Side-chain requirements for a minibinder against an ASCH domain

The most distinctive residue of the site was a strand arginine that met the binder through both backbone hydrogen bonding and packing. It belonged to the target, an ASCH domain-containing protein from Bacteria candidate phyla.

Target sequence: MIHELKLQPAPFNAITAGTKGIECRLYDEKRQQIQLGDTLIFKRNPELEQTISAEVIGLLRYPTFSALFADFSPQMFGGESVEALEKLIYSFYSKEDEAKFGVLGIRIRLVD

Starting 89-residue minibinder: ESLELIKPNKNKIKAVVKMKDENGNPVTYKIEGEYDEKTDSFEFTVKAFDENGKEISKPLEEKVPKSKLKNFEAIEKSLYSLIEKLKKQ

Modelled complex:
Amino acid sequence: MIHELKLQPAPFNAITAGTKGIECRLYDEKRQQIQLGDTLIFKRNPELEQTISAEVIGLLRYPTFSALFADFSPQMFGGESVEALEKLIYSFYSKEDEAKFGVLGIRIRLVD
Amino acid sequence: ESLELIKPNKNKIKAVVKMKDENGNPVTYKIEGEYDEKTDSFEFTVKAFDENGKEISKPLEEKVPKSKLKNFEAIEKSLYSLIEKLKKQ
Repeated sequence: MIHELKLQPAPFNAITAGTKGIECRLYDEKRQQIQLGDTLIFKRNPELEQTISAEVIGLLRYPTFSALFADFSPQMFGGESVEALEKLIYSFYSKEDEAKFGVLGIRIRLVD
Repeated sequence: ESLELIKPNKNKIKAVVKMKDENGNPVTYKIEGEYDEKTDSFEFTVKAFDENGKEISKPLEEKVPKSKLKNFEAIEKSLYSLIEKLKKQ
């Protein structure tokens, strides 16, 4: 199955560079459809013209973003520190939605 | 090989690992662990299933100290170690 995800330039570039190996989202209805072995197509905002294809090699379900970030090096998420990652991620997602859906870390391997 | 990991809270670890056996046949390992405060360890049950969902070995029950589960790398290493123990029993 193929899933299209939009990324800001910095996380997109970090995946291209091979330093970011995990993409994080709420485990909402849309993300619950992602399965191991599926293909992710990342599209670079705002033009959506540059793309990266990756294979889903791991699915990591955690109750909060903070719990997920604590188990890895921040560089795996494309960040400099857990504090920076938390500040950024909670600017996009509410604590209410986090509690409702939980968090999904998607481990990826670039195709090519 | 693929890994799905579920940590619903600090006291539970669940995993599904999909691999191939020595003959190239698909095997699914389902691993569930629950924290025991008395021993400061997780009690794991490991089960193996064939591609039709039939359980194909006696379940392994094993304790792993919490200290061996402190981050994802440690958890992953412990999960594969448990799978190897199941295969050898």

The binder's first strand paired with the target strand carrying this arginine, R61, while its first helix lay against target L60, F72 and R107. All structures were computed, and every verdict on binding came from a predicted score for the interface, not from measurement. Each candidate was made by editing the current lead, initially the starting design; edited positions always refer to the binder.

1. The first candidate combined L to V at position 3, whose backbone bonded to target L59, with F to L at position 72, a helix residue resting against target L60, F72 and R107. The predicted effect was strongly negative. No reliable pose emerged, and the loss could not be assigned to either edit.

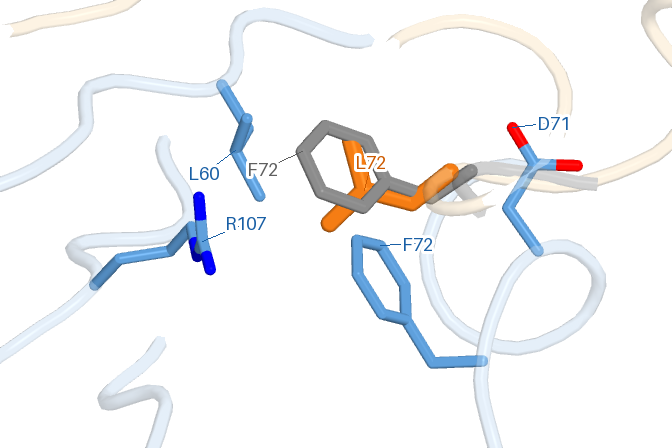
F to L at position 72 beside target L60, D71, F72 and R107, with the old side chain gray, the new one orange and target residues blue. These views use one predicted model apiece and draw its polar contacts as dashes; a bond that most other predictions lack is treated as absent in the text.

2. The edit N to R at position 25 altered a third-strand residue with no lasting target contact. Predicted affinity was essentially unchanged. Arginine also found no partner, which probably explained the indifference, and it was not kept.

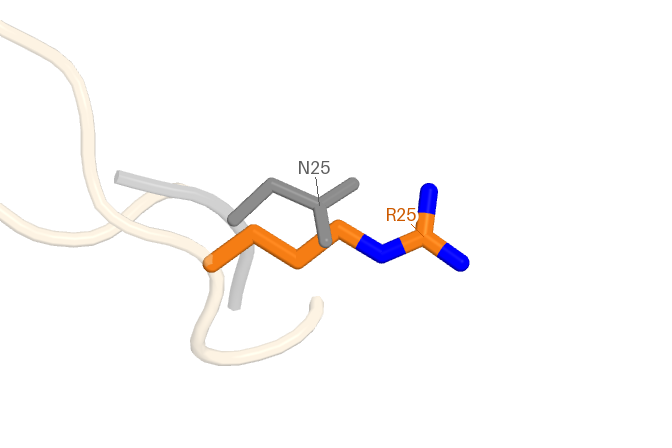
N to R at position 25, with no target residue near enough to draw.

3. Four edits came together: S to T at position 2, E to Q at 4, L to F at 5 and P to F at 8. Binder S2 had touched target L36 and L5 had lain against L60, while E4 and P8 only grazed the target. The candidate scored far below the current lead and could not be placed with confidence. Crowding at position 5 was one possible cause.

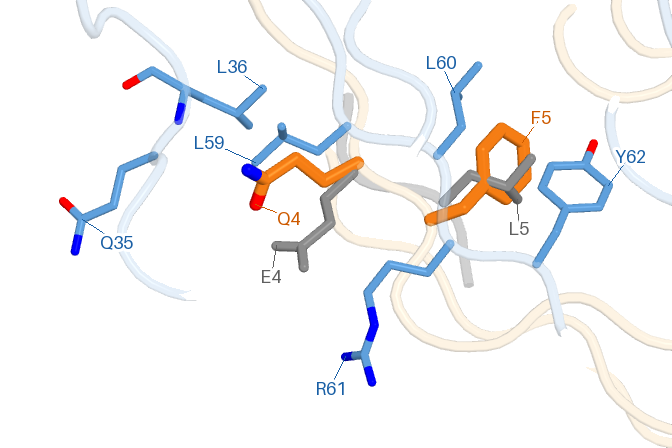
L to F at position 5 and E to Q at 4, near target L36, L59, L60 and R61.

4. The edit L to K at position 5 replaced a residue that contacted target L60 and shared backbone hydrogen bonds with L59 and R61. A large predicted loss followed, with no dependable pose. A charge beside L60 probably disrupted the nonpolar packing that supported the paired strands.

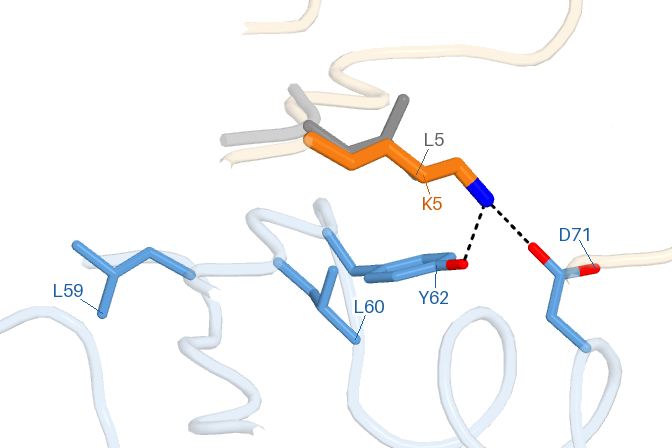
L to K at position 5, with target L59, L60, Y62 and D71.

5. With F to Q at position 72, an amide replaced the ring lying against target L60, F72 and R107. Predicted affinity fell. The binder adopted a different pose, with Q72 against target L59, suggesting that the ring had helped fix its orientation.

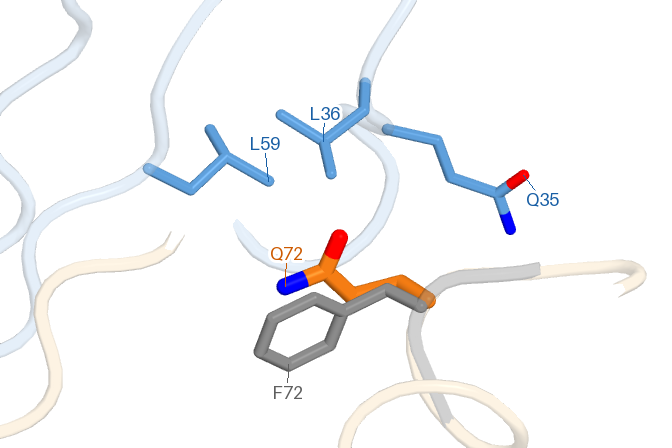
F to Q at position 72, with target Q35, L36 and L59.

6. The same residue, whose backbone also bonded to target D71, underwent F to E at position 72. This candidate was far inferior by the score and lacked a credible pose. A carboxylate presumably suited neither the nonpolar patch nor the acidic D71, despite nearby target R107.

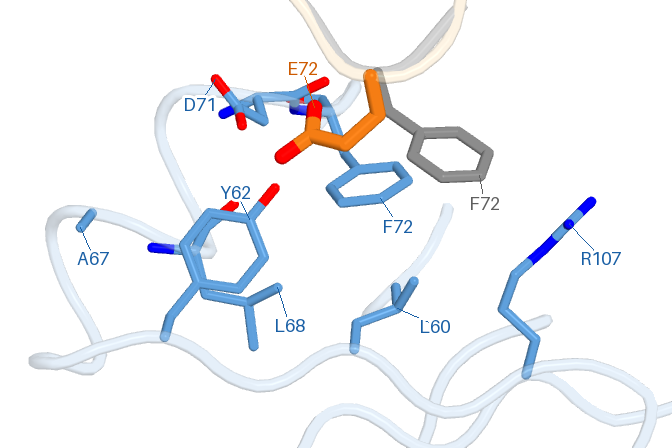
F to E at position 72, among target L60, Y62, D71, F72 and R107.

7. The edit K to Y at position 7 removed a lysine that formed a salt bridge with target D71, leaned on Y62 and bonded to the R61 backbone. Predicted affinity fell steeply, leaving the pose uncertain. Tyrosine could not supply the charge pair, a likely reason for the loss.

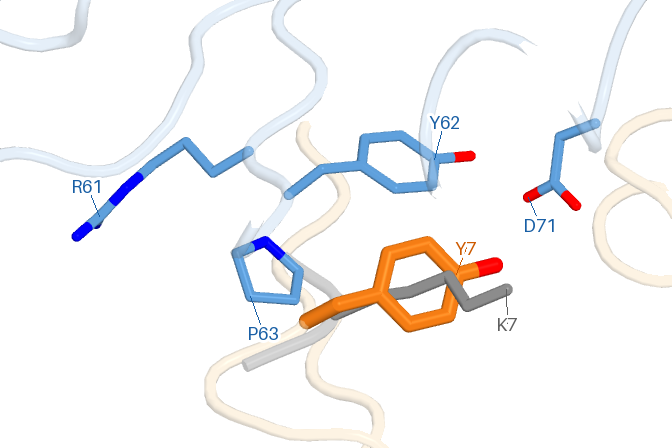
K to Y at position 7, with target R61, Y62, P63 and D71.

8. Next, K to Y at position 7 was joined by S to A at 2, L to E at 3 and D to N at 21. Binder K7, S2 and L3 had engaged target D71, L36 and L59, respectively; D21 had no regular partner. The result was a large predicted loss, without a trustworthy pose. The tyrosine alone could have accounted for it.

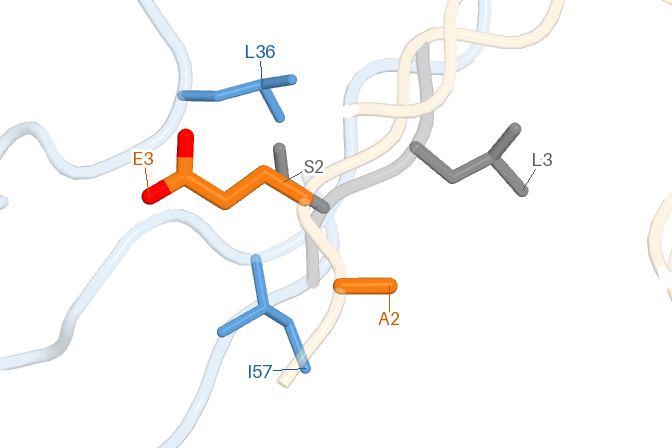
L to E at position 3 and S to A at 2, near target L36 and I57.

9. This candidate paired K to R at position 70, a loop residue brushing target D71, with F to L at position 72, over the target L60 patch. It scored far below the current lead, and no placement was convincing. The edit shared with the first candidate suggested, without proving, that leucine could not replace the ring.

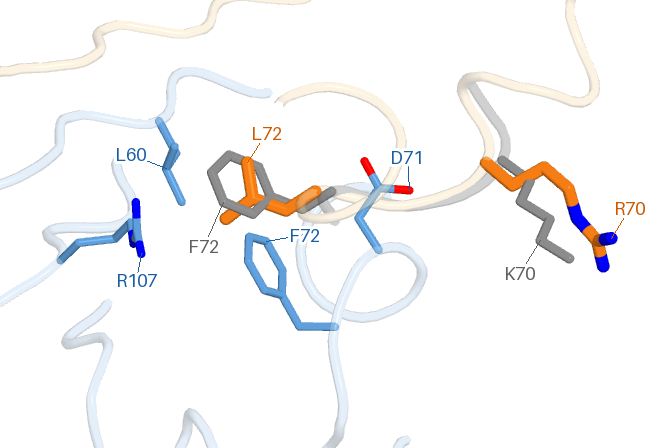
F to L at position 72 and K to R at 70, with target L60, D71, F72 and R107.

10. The edits were E to G at position 1, S to V at 2, V to I at 16 and N to R at 25; only S2, against target L36, had made steady contact. The predicted effect was neutral, and none was retained. V2 exchanged that packing for a backbone hydrogen bond to target R107, perhaps an even trade.

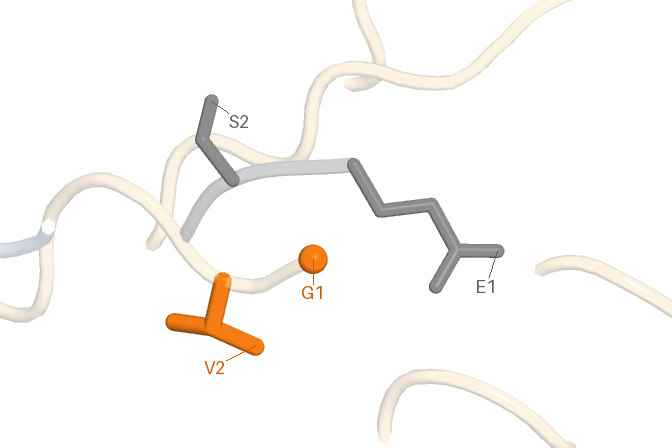
S to V at position 2 and E to G at 1, with no target residue within drawing range.

11. Here I to V at position 6, against target R61, accompanied F to H at position 72, against target L60, F72 and R107. The predicted effect was negative. V6 still touched R61, while H72 contacted target D71 and F72 and hydrogen-bonded to R107 but no longer reached L60. The polar bond may have been poor compensation for that nonpolar contact.

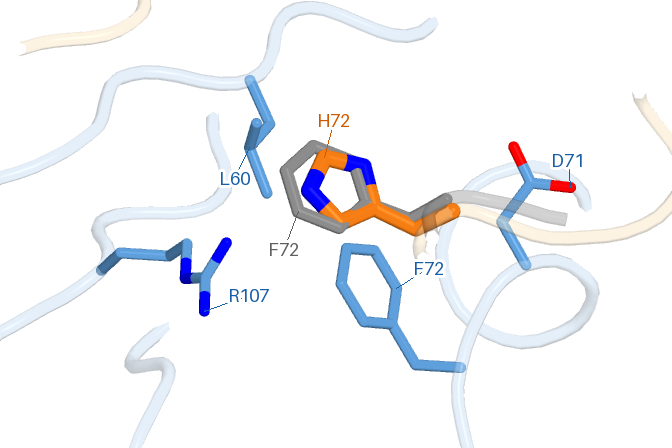
F to H at position 72, with target L60, D71, F72 and R107.

12. Another candidate carried S to L at position 2, E to F at 4, L to D at 5 and N to E at 71. Binder S2, L5 and N71 had rested on target L36, L60 and D71, respectively, with E4 peripheral. Predicted affinity fell sharply, and the pose was unresolved. Acids beside nonpolar L60 and acidic D71 were both plausible causes.

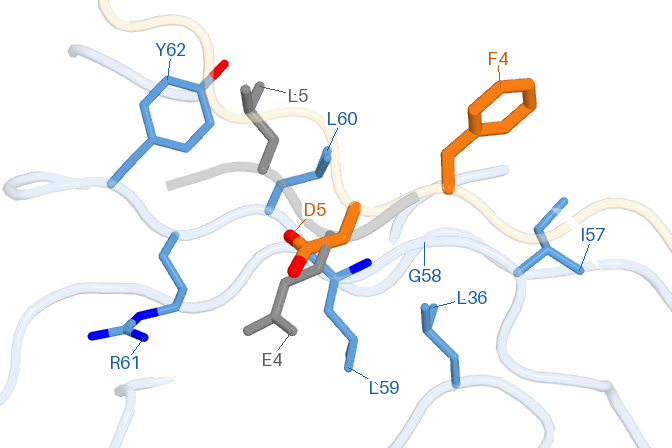
L to D at position 5 and E to F at 4, near target L36 and I57 through Y62.

13. The edits L to F at position 3, L to I at 5, I to V at 6 and F to M at 72 changed residues along target L59 to R61 and over target F72. The candidate was greatly inferior by the score, with no reliable placement. Since every replacement was nonpolar, shape apparently mattered as well as hydrophobicity.

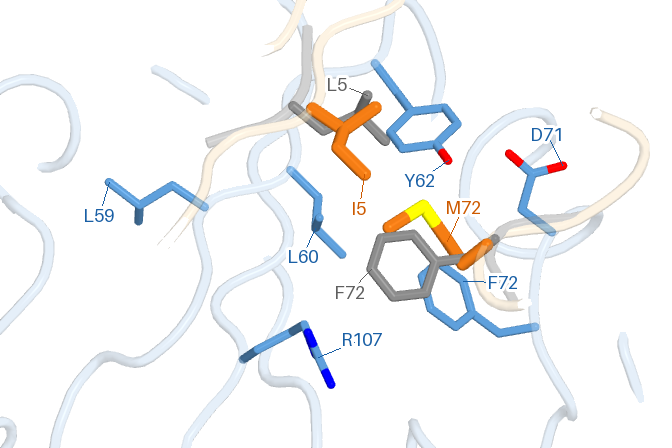
F to M at position 72 and L to I at 5, with target L59, L60, F72 and R107.

14. The edit K to L at position 18 changed a second-strand residue that had no persistent target contact. Predicted affinity rose, and this candidate became the current lead. L18 settled against target L36, and binder L3 gained a backbone hydrogen bond with target I57. Covering L36 probably helped the strand pairing extend.

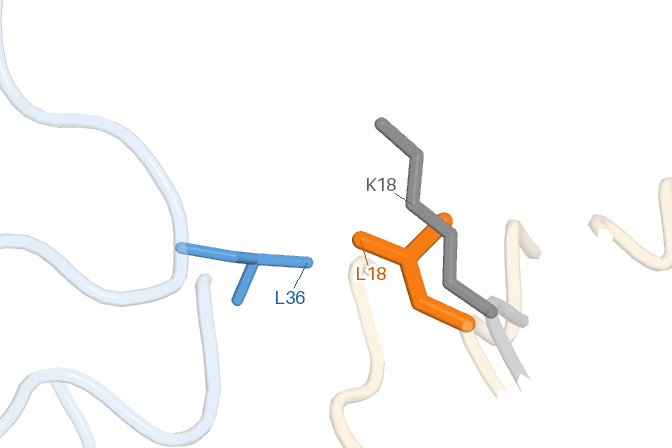
K to L at position 18, with target L36.

15. On that background, S to L at position 2 and I to E at position 6 altered residues touching target L36 and R61, respectively. The pair brought a predicted gain and was carried forward. L2 reached target I57 as well as L36, E6 added a salt bridge to its packing against R61, and binder E4 now lay on L36. Either wider nonpolar coverage or the charge pair could have been responsible.

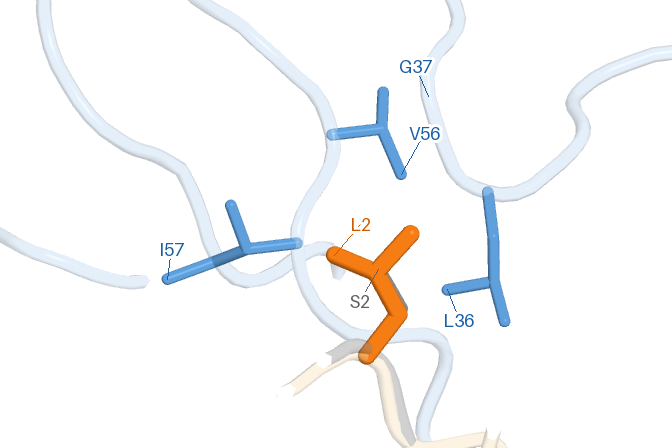
S to L at position 2, with target L36, G37, V56 and I57.

16. Then came L to I at position 5, against target L60, and K to Q at position 7, the charged partner of target D71. The predicted effect was heavily negative, and no clear pose remained. Loss of charge fitted the earlier tyrosine result, although isoleucine's branching may also have interfered.

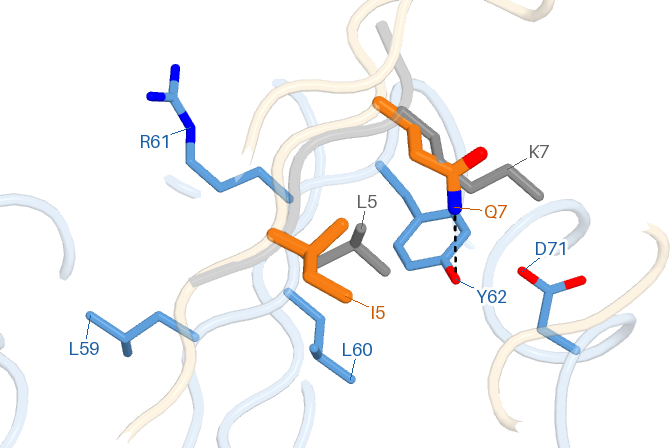
K to Q at position 7 and L to I at 5, with target L59 through Y62 and D71.

17. The edit E to I at position 6 replaced the acid paired with target R61, alongside E to G at 1, which skimmed target I57, and K to P at 10 and K to L at 14, both without stable contacts. The candidate scored above the current lead and replaced it. I6 touched R61 without a salt bridge, the other edited residues gained nothing, and binder E4 left target L36. These contacts did not explain the gain.

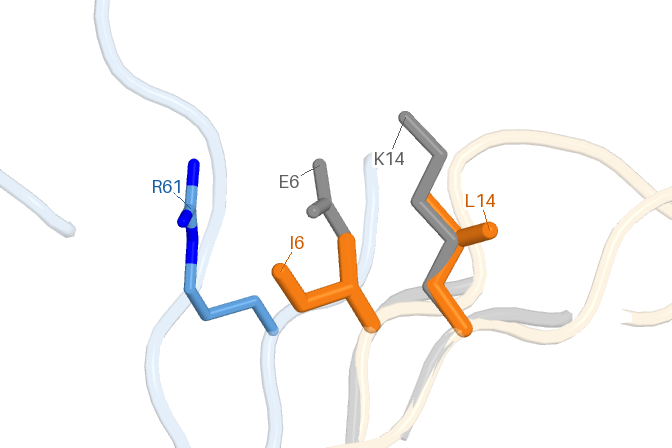
E to I at position 6 and K to L at 14, with target R61.

This last candidate was the best overall and scored far above the start, with a confidently predicted interface. It retained G1, L2, P10, L14 and L18, with position 6 restored to isoleucine. Its E4 lay against target L59 and formed a salt bridge with R61.

Final sequence: GLLELIKPNPNKILAVVLMKDENGNPVTYKIEGEYDEKTDSFEFTVKAFDENGKEISKPLEEKVPKSKLKNFEAIEKSLYSLIEKLKKQ

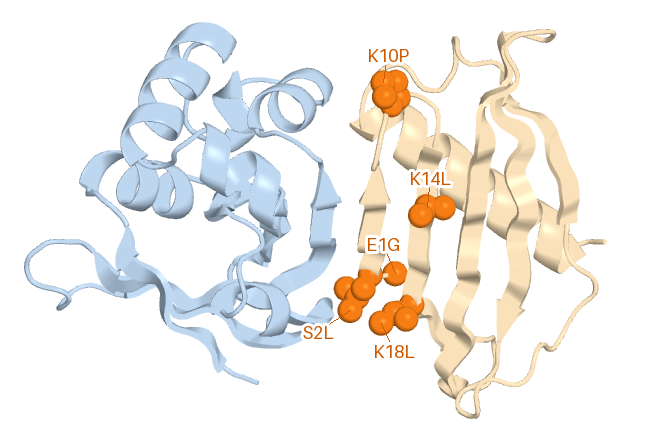
The whole final complex, with the target pale blue, the binder pale orange and side chains differing from the start as orange spheres.

The predictions favored a binder strand whose positions 3, 5 and 7 paired with the backbone of target I57, L59 and R61. They preferred leucine at position 5 against target L60, lysine at 7 opposite D71, and phenylalanine at 72 over target L60, F72 and R107. Leucine at 18, and possibly at 2, added useful coverage of target L36. Position 6 accommodated isoleucine or glutamate beside target R61, while the salt bridge from binder E76 to target R107 persisted untested. The predictions disfavored charge at position 5, loss of the positive charge at 7, and polar residues at 72, where aliphatic replacements also appeared only in candidates with large predicted losses.